Designing an antibody Fv against the FucU protein

A surface that mixes charged side chains with small nonpolar ones poses an awkward chemical problem: a binder has to pack closely while accommodating charges of both signs. This site on the fucose operon protein FucU, from Pseudomonadota, was such a surface, formed by a helix and neighbouring strands and loops.

The target sequence was: MLRNIDPLLGPELLSVLRAMGHGEDIAIVDRNYPAMSAGPQLIRQDAADGPRVLDAILSVLPLDKGAQTVTRMEVRDKPAEILPVMSDFISVAKAHAPHLEVDSLPPTEFKERASKAVAIVVTGETRVYGNMLIRKGTLPV

The starting Fv was: VH: QVQLVQSGAEVKKPGASVKVSCKAFGYTFTDSNIHWVRQAPGQGLEWVGWIVPKSGDTNYAQKFQGRVTMTRDTSISTAYMELSRLRSDDTAVYYCARRKENDVYFDIWGQGTMVTVSS VL: DIQMTQSPSSVSASVGDRVTIACRASESITYVLNWYQQRPGKAPQLLIYAARVLESGVPSRFSGSGSGTDFTLTINSLQPEDFATYYCQQDKTSRSTFGGGTKLEIK

Backbone model:
């Protein structure tokens, strides 16, 4: 345990978050996401749901500016549909970054972008479409 | 400039139906959902349901299931709520409100439409 | 559906006072908690979203806090124009529910 560091942020995840450069992505995905075959380093957070893991990550990770900084996976063929898991993710993101616009991608495009992330964090999230992409920014000086 | 403008007050008898309109201005109508919320005189806010203008998909509060129908006409950027088999306790101001696709709040509200149900 | 319990139902306070209004959800809503202000005879207006983010144009004397199930709205240095009814709302499921409202009366 570290002072002022969310207990969900284990050594493997902290190492990735610290090493990420400006503009690099990390994915936070539900329990059923095909993470093993996706390519990036796999980090498991099986005991926590997606929004809880996102909250922990955003307590230390600065967000980029502009489009596609926080991106949800769309419901297949229903891009406007917001499921409860998405509402949770969006509210966490907005609570950490006021005036943030959350973007979305269809499942195929989401998976393509996630395959280029620095890591994929697989959570204990059981709700479908429980997937987000996060782009690291810089801290103000 | 973004606004929702609703149809005028209605007076109805029990058993009748009412159809309230909500016209959108200043944004792409199909990029947001429209919610309907009512408020009886001196009472709190009660959610009625929503419609997705792009698809026409709807969701209604259980209390109104079977009595409410929400529709839209995308060519004139207008949403509609029809409530049938009116009762005196349906007397309320009916609001439409916008929820942007990737938001979790209602940022723009219509001015409200008073519907009075009396014998 | 998620039940929202708001307290107090009314409060009377003087100009300059600090007022706190509570809202409790029947199950966790993370940060999906919004506050609306409704002046007499007017439509509700968004005040705070995501539990703690002020809408554009809202004075800094308003603040929100909380996550999960317990939330508060605070008005620091109450002004005469703050006479209104305040509602909390969850919109997590898109089957929104509202708190019962808090009527703020200025002495």
């Amino acid at each position: 345990m570290l002072r002022n560091i969310d207990p969900l942020l284990g050594p493997e995840l902290l190492s990735v978050l610290r090493a990420m450069g400006h503009g690099e992505d990390i994915a936070i995905v539900d329990r059923n996401y095909p993470a093993m075959s996706a390519g990036p380093q796999l980090i498991r957070q099986d005991a926590a749901d997606g929004p809880r893991v996102l909250d922990a990550i955003l307590s230390v990770l600065p967000l980029d500016k502009g489009a596609q900084t926080v991106t949800r996976m769309e419901v297949r063929d229903k891009p406007a549909e917001i499921l409860p898991v998405m509402s949770d993710f969006i509210s966490v993101a907005k609570a950490h970054a006021p005036h943030l616009e959350v973007d979305s991608l269809p499942p195929t495009e989401f998976k393509e972008r996630a395959s280029k992330a620095v890591a994929i964090v697989v959570t204990g999230e059981t709700r479908v479409y429980g997937n987000m992409l996060i782009r690291k920014g810089t801290l103000p000086v | 400039q973004v606004q929702l403008v609703q149809s005028g007050a209605e007076v109805k008898k029990p058993g009748a139906s009412v159809k309230v309109s909500c016209k959108a201005f200043g944004y792409t109508f199909t990029d947001s959902n429209i919610h309907w919320v009512r408020q009886a005189p001196g009472q709190g806010l009660e959610w009625v349901g929503w419609i997705v203008p792009k698809s026409g998909d709807t969701n209604y509060a259980q209390k109104f299931q079977g009595r409410v129908t929400m529709t839209r006409d995308t060519s004139i950027s207008t949403a509609y709520m029809e409530l049938s088999r009116l009762r005196s306790d349906d007397t309320a101001v009916y609001y439409c409100a916008r929820r942007k696709e990737n938001d979790v709040y209602f940022d723009i509200w219509g001015q409200g439409t008073m519907v009075t149900v009396s014998s | 559906d998620i039940q929202m319990t708001q307290s107090p139902s009314s409060v009377s306070a003087s100009v300059g006072d600090r007022v706190t209004i509570a809202c409790r959800a029947s199950e966790s809503i993370t940060y999906v908690l919004n506050w609306y202000q409704q002046r007499p005879g007017k439509a509700p207006q968004l005040l705070i979203y995501a539990a703690r983010v002020l809408e554009s144009g809202v004075p800094s004397r308003f603040s929100g806090s909380g996550s999960g199930t317990d939330f508060t709205l605070t008005i620091n240095s109450l002004q005469p124009e703050d006479f209104a009814t305040y509602y909390c709302q969850q919109d997590k499921t898109s089957r929104s529910t509202f708190g019962g409202g808090t009527k703020l009366e200025i002495k």

Residues are numbered sequentially along each chain shown, without an antibody numbering scheme. Every structure and binding effect described here was computed rather than measured.

At the start, the light chain lay along the target helix from Pro84 to Ala95. The heavy-chain CDR-H3 loop touched that helix too, and reached across to target Arg72, Ala80, Glu101 and Val102.

Variant 1. Carrying light-chain Val53 to Ala and Asp91 to His, the binder was predicted to bind better than the starting design. In CDR-L2, Ala53 still rested against target Pro98. In CDR-L3, Asp91 had only grazed target Ser87, whereas His91 made a backbone hydrogen bond to it. Elsewhere, heavy-chain Tyr105 gained a hydrogen bond to target Lys94, while heavy-chain Glu101 lost its hold on target Arg72 and Ala80. Neither substitution could be credited alone, and both entered the running best.

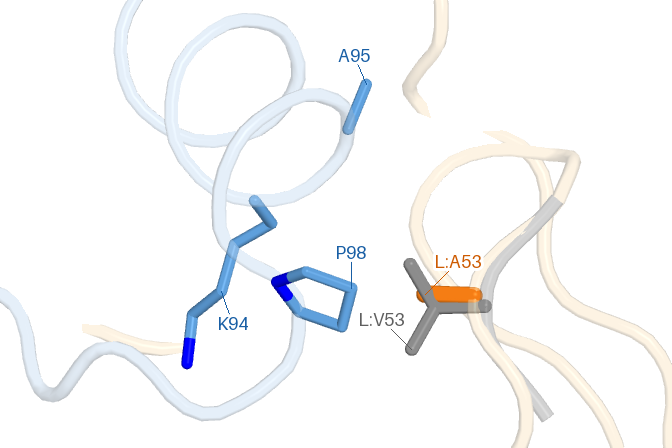
Light-chain Val53 to Ala near target Lys94, Ala95 and Pro98, with the old side chain gray, the new one orange and target residues blue. Here and below, any dashes link polar atoms that lie close in one sampled model; the description keeps to bonds found in a majority of the models.

Variant 2. Next came light-chain Thr30 to Lys and Tyr31 to Phe, in CDR-L1. This binder was predicted to bind far more weakly than the running best. Position 30 traded hydrogen bonds with target Asp88 and Ser91 for a salt bridge to target Asp49. Position 31 lost its backbone hydrogen bond to target Ser91 and its contact with target Ala95. Which change mattered was unclear, and both were dropped.

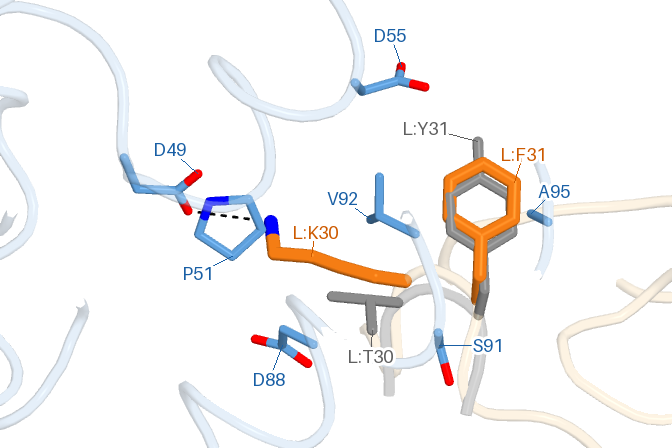
Light-chain Thr30 to Lys and Tyr31 to Phe, with target Asp49, Asp88, Ser91, Val92 and Ala95.

Variant 3. The heavy-chain Glu101 to Val substitution enhanced predicted affinity for the target. In the running best, this CDR-H3 glutamate had sat near another negative charge, target Glu74. Valine instead settled against target Ala80. Exchanging repulsion for a nonpolar contact probably explained the gain, and Val101 was kept.

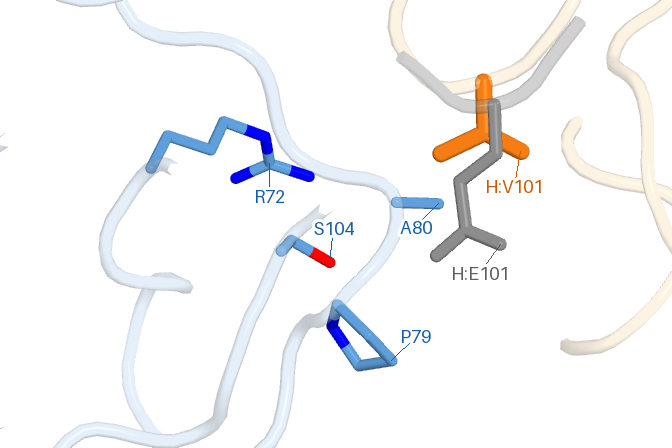
Heavy-chain Glu101 to Val, with target Arg72, Pro79, Ala80 and Ser104.

Variant 4. For heavy-chain Asn102 to Tyr, the computed affinity showed a steep decline from the running best. The asparagine had hydrogen-bonded to target Arg72 and the backbone of target Val102. With tyrosine, the binder could not be placed reliably. A bulky ring presumably could not replace that compact amide, and Asn102 stayed.

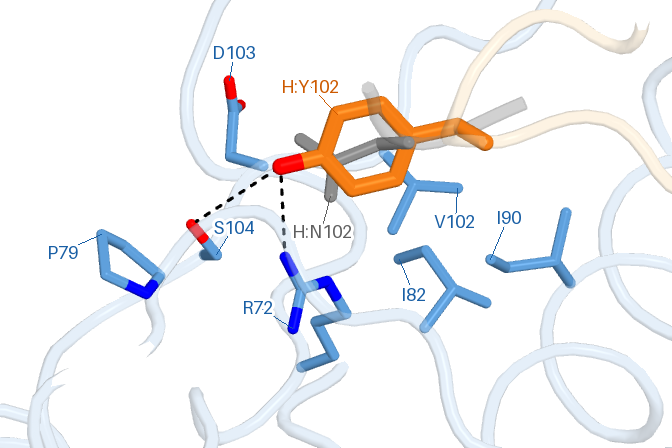
Heavy-chain Asn102 to Tyr, with target Arg72, Ile82, Val102 and Asp103.

Variant 5. Taken together, heavy-chain Val104 to Gly and light-chain Arg52 to Lys gave a variant expected to bind far less tightly than the running best. Val104 had leaned on target Ser87 and Ile90, while Arg52 had hydrogen-bonded to the backbone of target Ala95. Glycine removes packing surface and loosens a loop, but the modelled complex was too uncertain to implicate either substitution. Neither was kept.

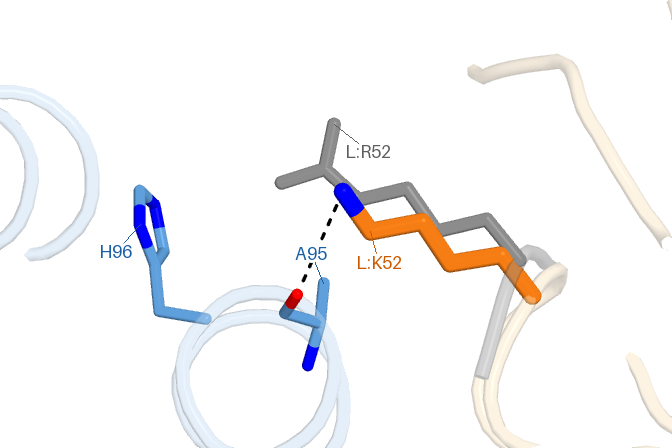
Light-chain Arg52 to Lys, with target Ala95 and His96.

Variant 6. In the predictions, heavy-chain Lys100 to Thr with Val104 to Tyr appeared to compromise binding severely. No dependable binding arrangement emerged. Threonine could not reproduce the lysine's salt bridge to target Glu101, and tyrosine may have crowded the space beside target Ser87 and Ile90. Either could have contributed, and the running best stood.

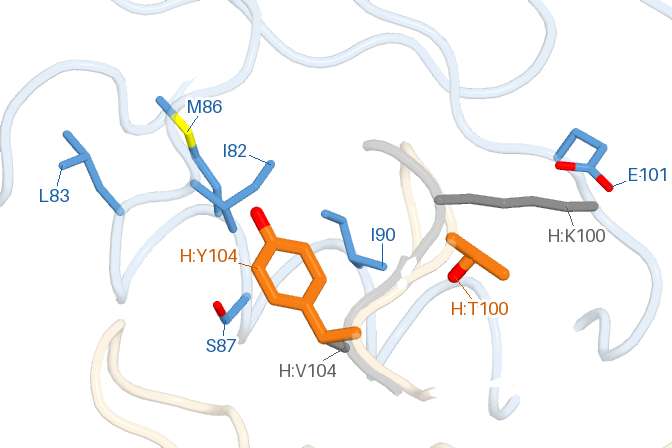
Heavy-chain Lys100 to Thr and Val104 to Tyr, laid onto the earlier design's pose, with target Ser87, Ile90 and Glu101.

Variant 7. Carrying light-chain Thr30 to Ser and Val32 to Ser, the binder was predicted to bind far worse than the running best. Ser30 gave up target Asp88 and Ser91 and merely brushed target Val92. Ser32 hydrogen-bonded to target Asp88 but lost the valine's packing against target Ser87 and Ser91. Heavy-chain contacts changed too, with Asp57 gaining a salt bridge and Lys100 losing its own. The smaller, more polar pair may have supported the helix poorly, and it was discarded.

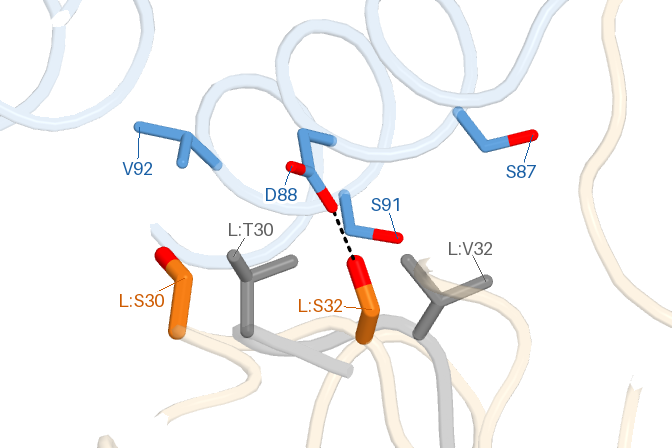
Light-chain Thr30 to Ser and Val32 to Ser, with target Ser87, Asp88, Ser91 and Val92.

Variant 8. Light-chain Thr30 to Lys was then paired with light-chain Arg52 to Leu. This binder was computed to bind much more weakly than the running best. Lys30 only skimmed target Asp55 and His96, and Leu52 found no lasting partner in place of target Ala95. The binder shifted, losing light-chain packing against target Ser91, Val92 and Lys94. That looser fit probably contributed, and neither substitution was retained.

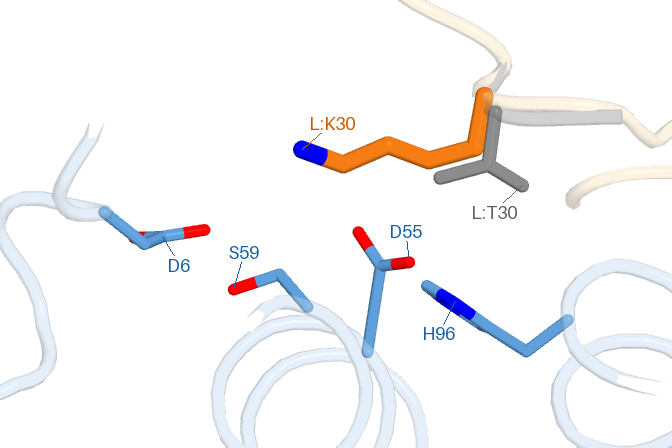
Light-chain Thr30 to Lys, with the old binder laid onto the new pose, near target Asp6, Asp55, Ser59 and His96.

Variant 9. The heavy-chain Asn33 to Leu and light-chain Tyr31 to Leu substitutions together enhanced predicted affinity. In CDR-H1, position 33 made only glancing contact with target Ala80 before and after. Light-chain Leu31 kept target Val92 but relinquished target Ser91 and Ala95, and light-chain Arg52 lost its hydrogen bond to the target backbone. These contacts did not explain the gain. Both leucines were carried forward.

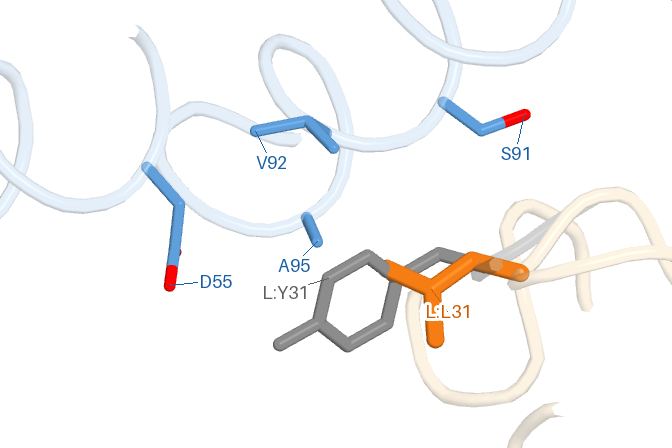
Light-chain Tyr31 to Leu, with target Asp55, Ser91, Val92 and Ala95.

Variant 10. For light-chain Thr93 to Ser, the computed affinity showed no real departure from the running best. This CDR-L3 threonine had scarcely reached target Pro84, and serine made no consistent contact, so there was apparently little to lose. Thr93 remained.

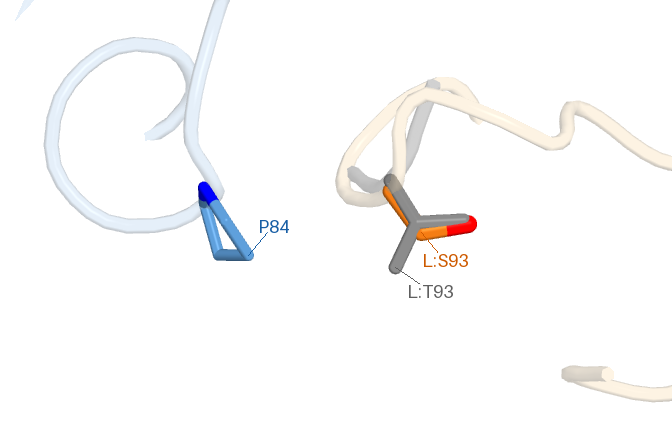
Light-chain Thr93 to Ser, with target Pro84.

Variant 11. Taken alone, light-chain Val32 to Ile gave a variant expected to bind far less tightly than the running best. Isoleucine kept target Ser87 and also reached target Ser91. However, light-chain Leu31 came away from target Val92, and light-chain Ala50 from target Ser91 and Ala95. The extra carbon may have wedged these neighbours off the helix, and Val32 was retained.

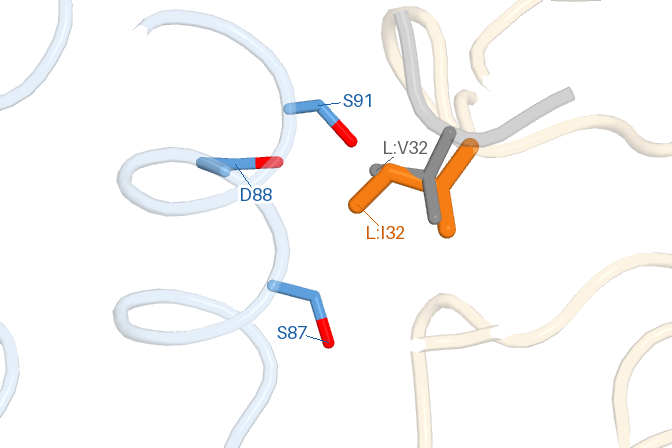
Light-chain Val32 to Ile, with target Ser87, Asp88 and Ser91.

Variant 12. In the predictions, light-chain Thr30 to Arg appeared to be neutral. Arginine still lay against target Asp88 but lost the hydrogen bond to it. It gained a salt bridge to target Asp49 and packing against target Pro51, while approaching the positive charge of target Arg127. These effects plausibly cancelled, and Thr30 stayed.

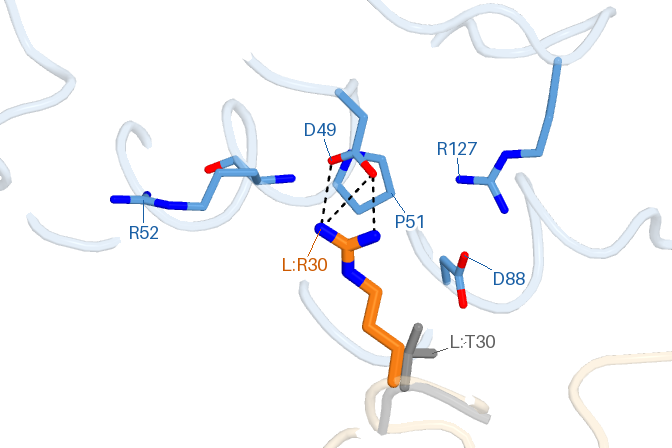
Light-chain Thr30 to Arg, with target Asp49, Pro51, Asp88 and Arg127.

Variant 13. Carrying heavy-chain Val101 to Ile and light-chain Thr30 to Val, the binder was predicted to bind much like the running best. Ile101 met target Ala80 as valine had. Val30 preserved the packing against target Asp88 without a hydrogen bond, suggesting that the hydroxyl was dispensable in this pairing. Neither substitution was adopted.

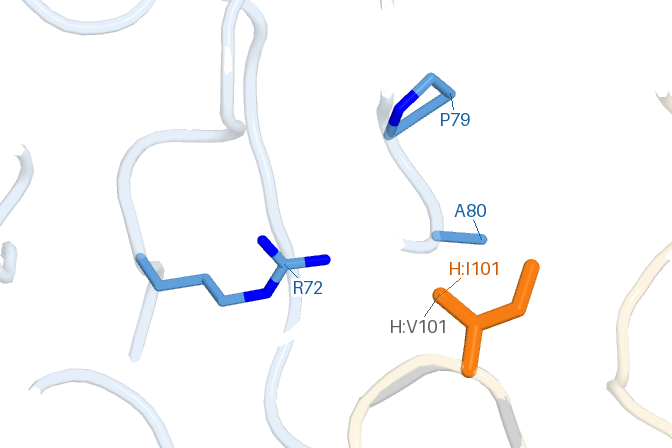
Heavy-chain Val101 to Ile, with target Arg72, Pro79 and Ala80.

Variant 14. Next came light-chain Arg52 to Asp. This binder was predicted to bind more weakly than the running best. Both side chains only brushed target Ala95, but nearby light-chain Ala50 lost its packing against that residue. The charge reversal may have disturbed CDR-L2, although the direct contacts gave no clear reason. Arg52 was kept.

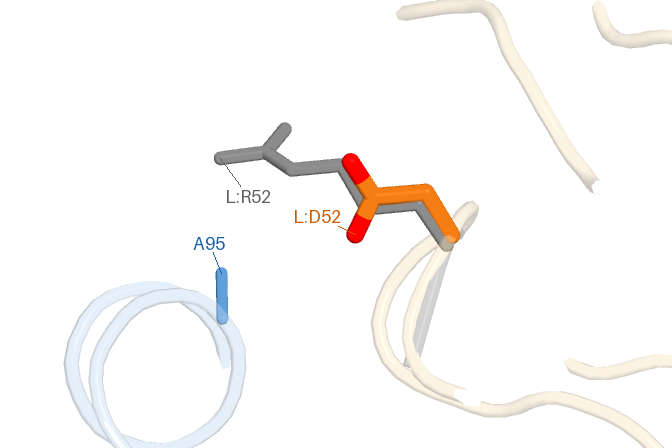
Light-chain Arg52 to Asp, with target Ala95.

Variant 15. The heavy-chain Lys100 to Pro and light-chain Lys92 to Tyr substitutions sharply reduced predicted affinity. Pro100 lost the salt bridge to target Glu101 and found no steady replacement. Tyr92 preserved the lysine's packing and hydrogen-bonded to target Arg127, but lost the salt bridge to target Asp88. The missing charge pairs were a plausible cause, though proline could also have strained CDR-H3. Both substitutions were dropped.

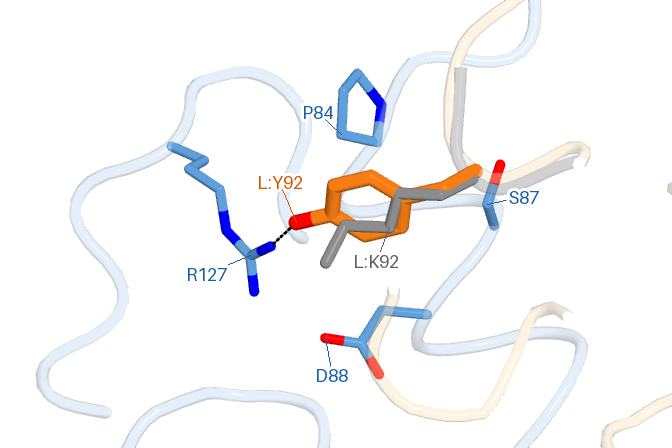
Light-chain Lys92 to Tyr, with target Pro84, Ser87, Asp88 and Arg127.

The best design overall was variant 9, predicted to bind far better than the start. It combined heavy-chain Asn33 to Leu and Glu101 to Val with light-chain Tyr31 to Leu, Val53 to Ala and Asp91 to His, and its interface was modelled with confidence.

Its sequence was: VH: QVQLVQSGAEVKKPGASVKVSCKAFGYTFTDSLIHWVRQAPGQGLEWVGWIVPKSGDTNYAQKFQGRVTMTRDTSISTAYMELSRLRSDDTAVYYCARRKVNDVYFDIWGQGTMVTVSS VL: DIQMTQSPSSVSASVGDRVTIACRASESITLVLNWYQQRPGKAPQLLIYAARALESGVPSRFSGSGSGTDFTLTINSLQPEDFATYYCQQHKTSRSTFGGGTKLEIK

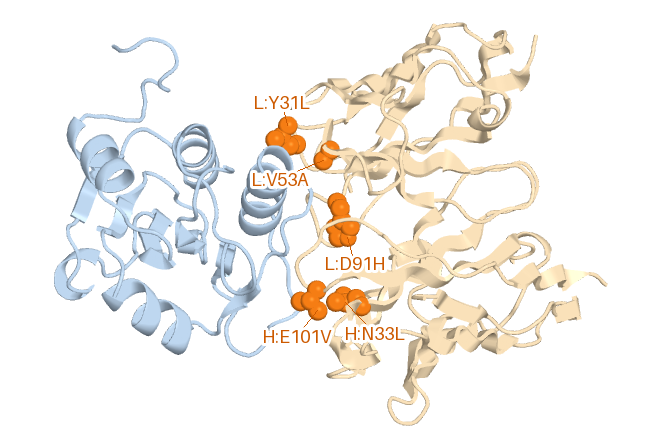
The whole final complex, with the target pale blue, the binder pale orange and side chains that differ from the start as orange spheres.

What, then, did this target want? In the heavy chain, the predictions favored a compact amide at 102 for target Arg72 and the Val102 backbone, and a branched nonpolar residue at 101 against target Ala80. They also favored keeping heavy-chain Lys100 opposite target Glu101 and heavy-chain Val104 against the helix, although neither was changed alone. Heavy-chain Asp103 and Tyr105 engaged target Lys94 and were never varied.

In the light chain, the favored design met the target with modest aliphatic side chains: Leu31 on target Val92, Val32 on target Ser87, Ala50 on target Ser91 and Ala95, and Ala53 on target Pro98. Light-chain His91 and Lys92 added backbone hydrogen bonds to target Ser87, with the lysine also pairing with target Asp88. Light-chain positions 30 and 93 allowed some variation.

The predictions argued against extra bulk at light-chain 32 or heavy-chain 102, and against acidic residues at heavy-chain 101 or light-chain 52. Above all, they favored preserving the fit along the helix over gaining a new contact at its expense.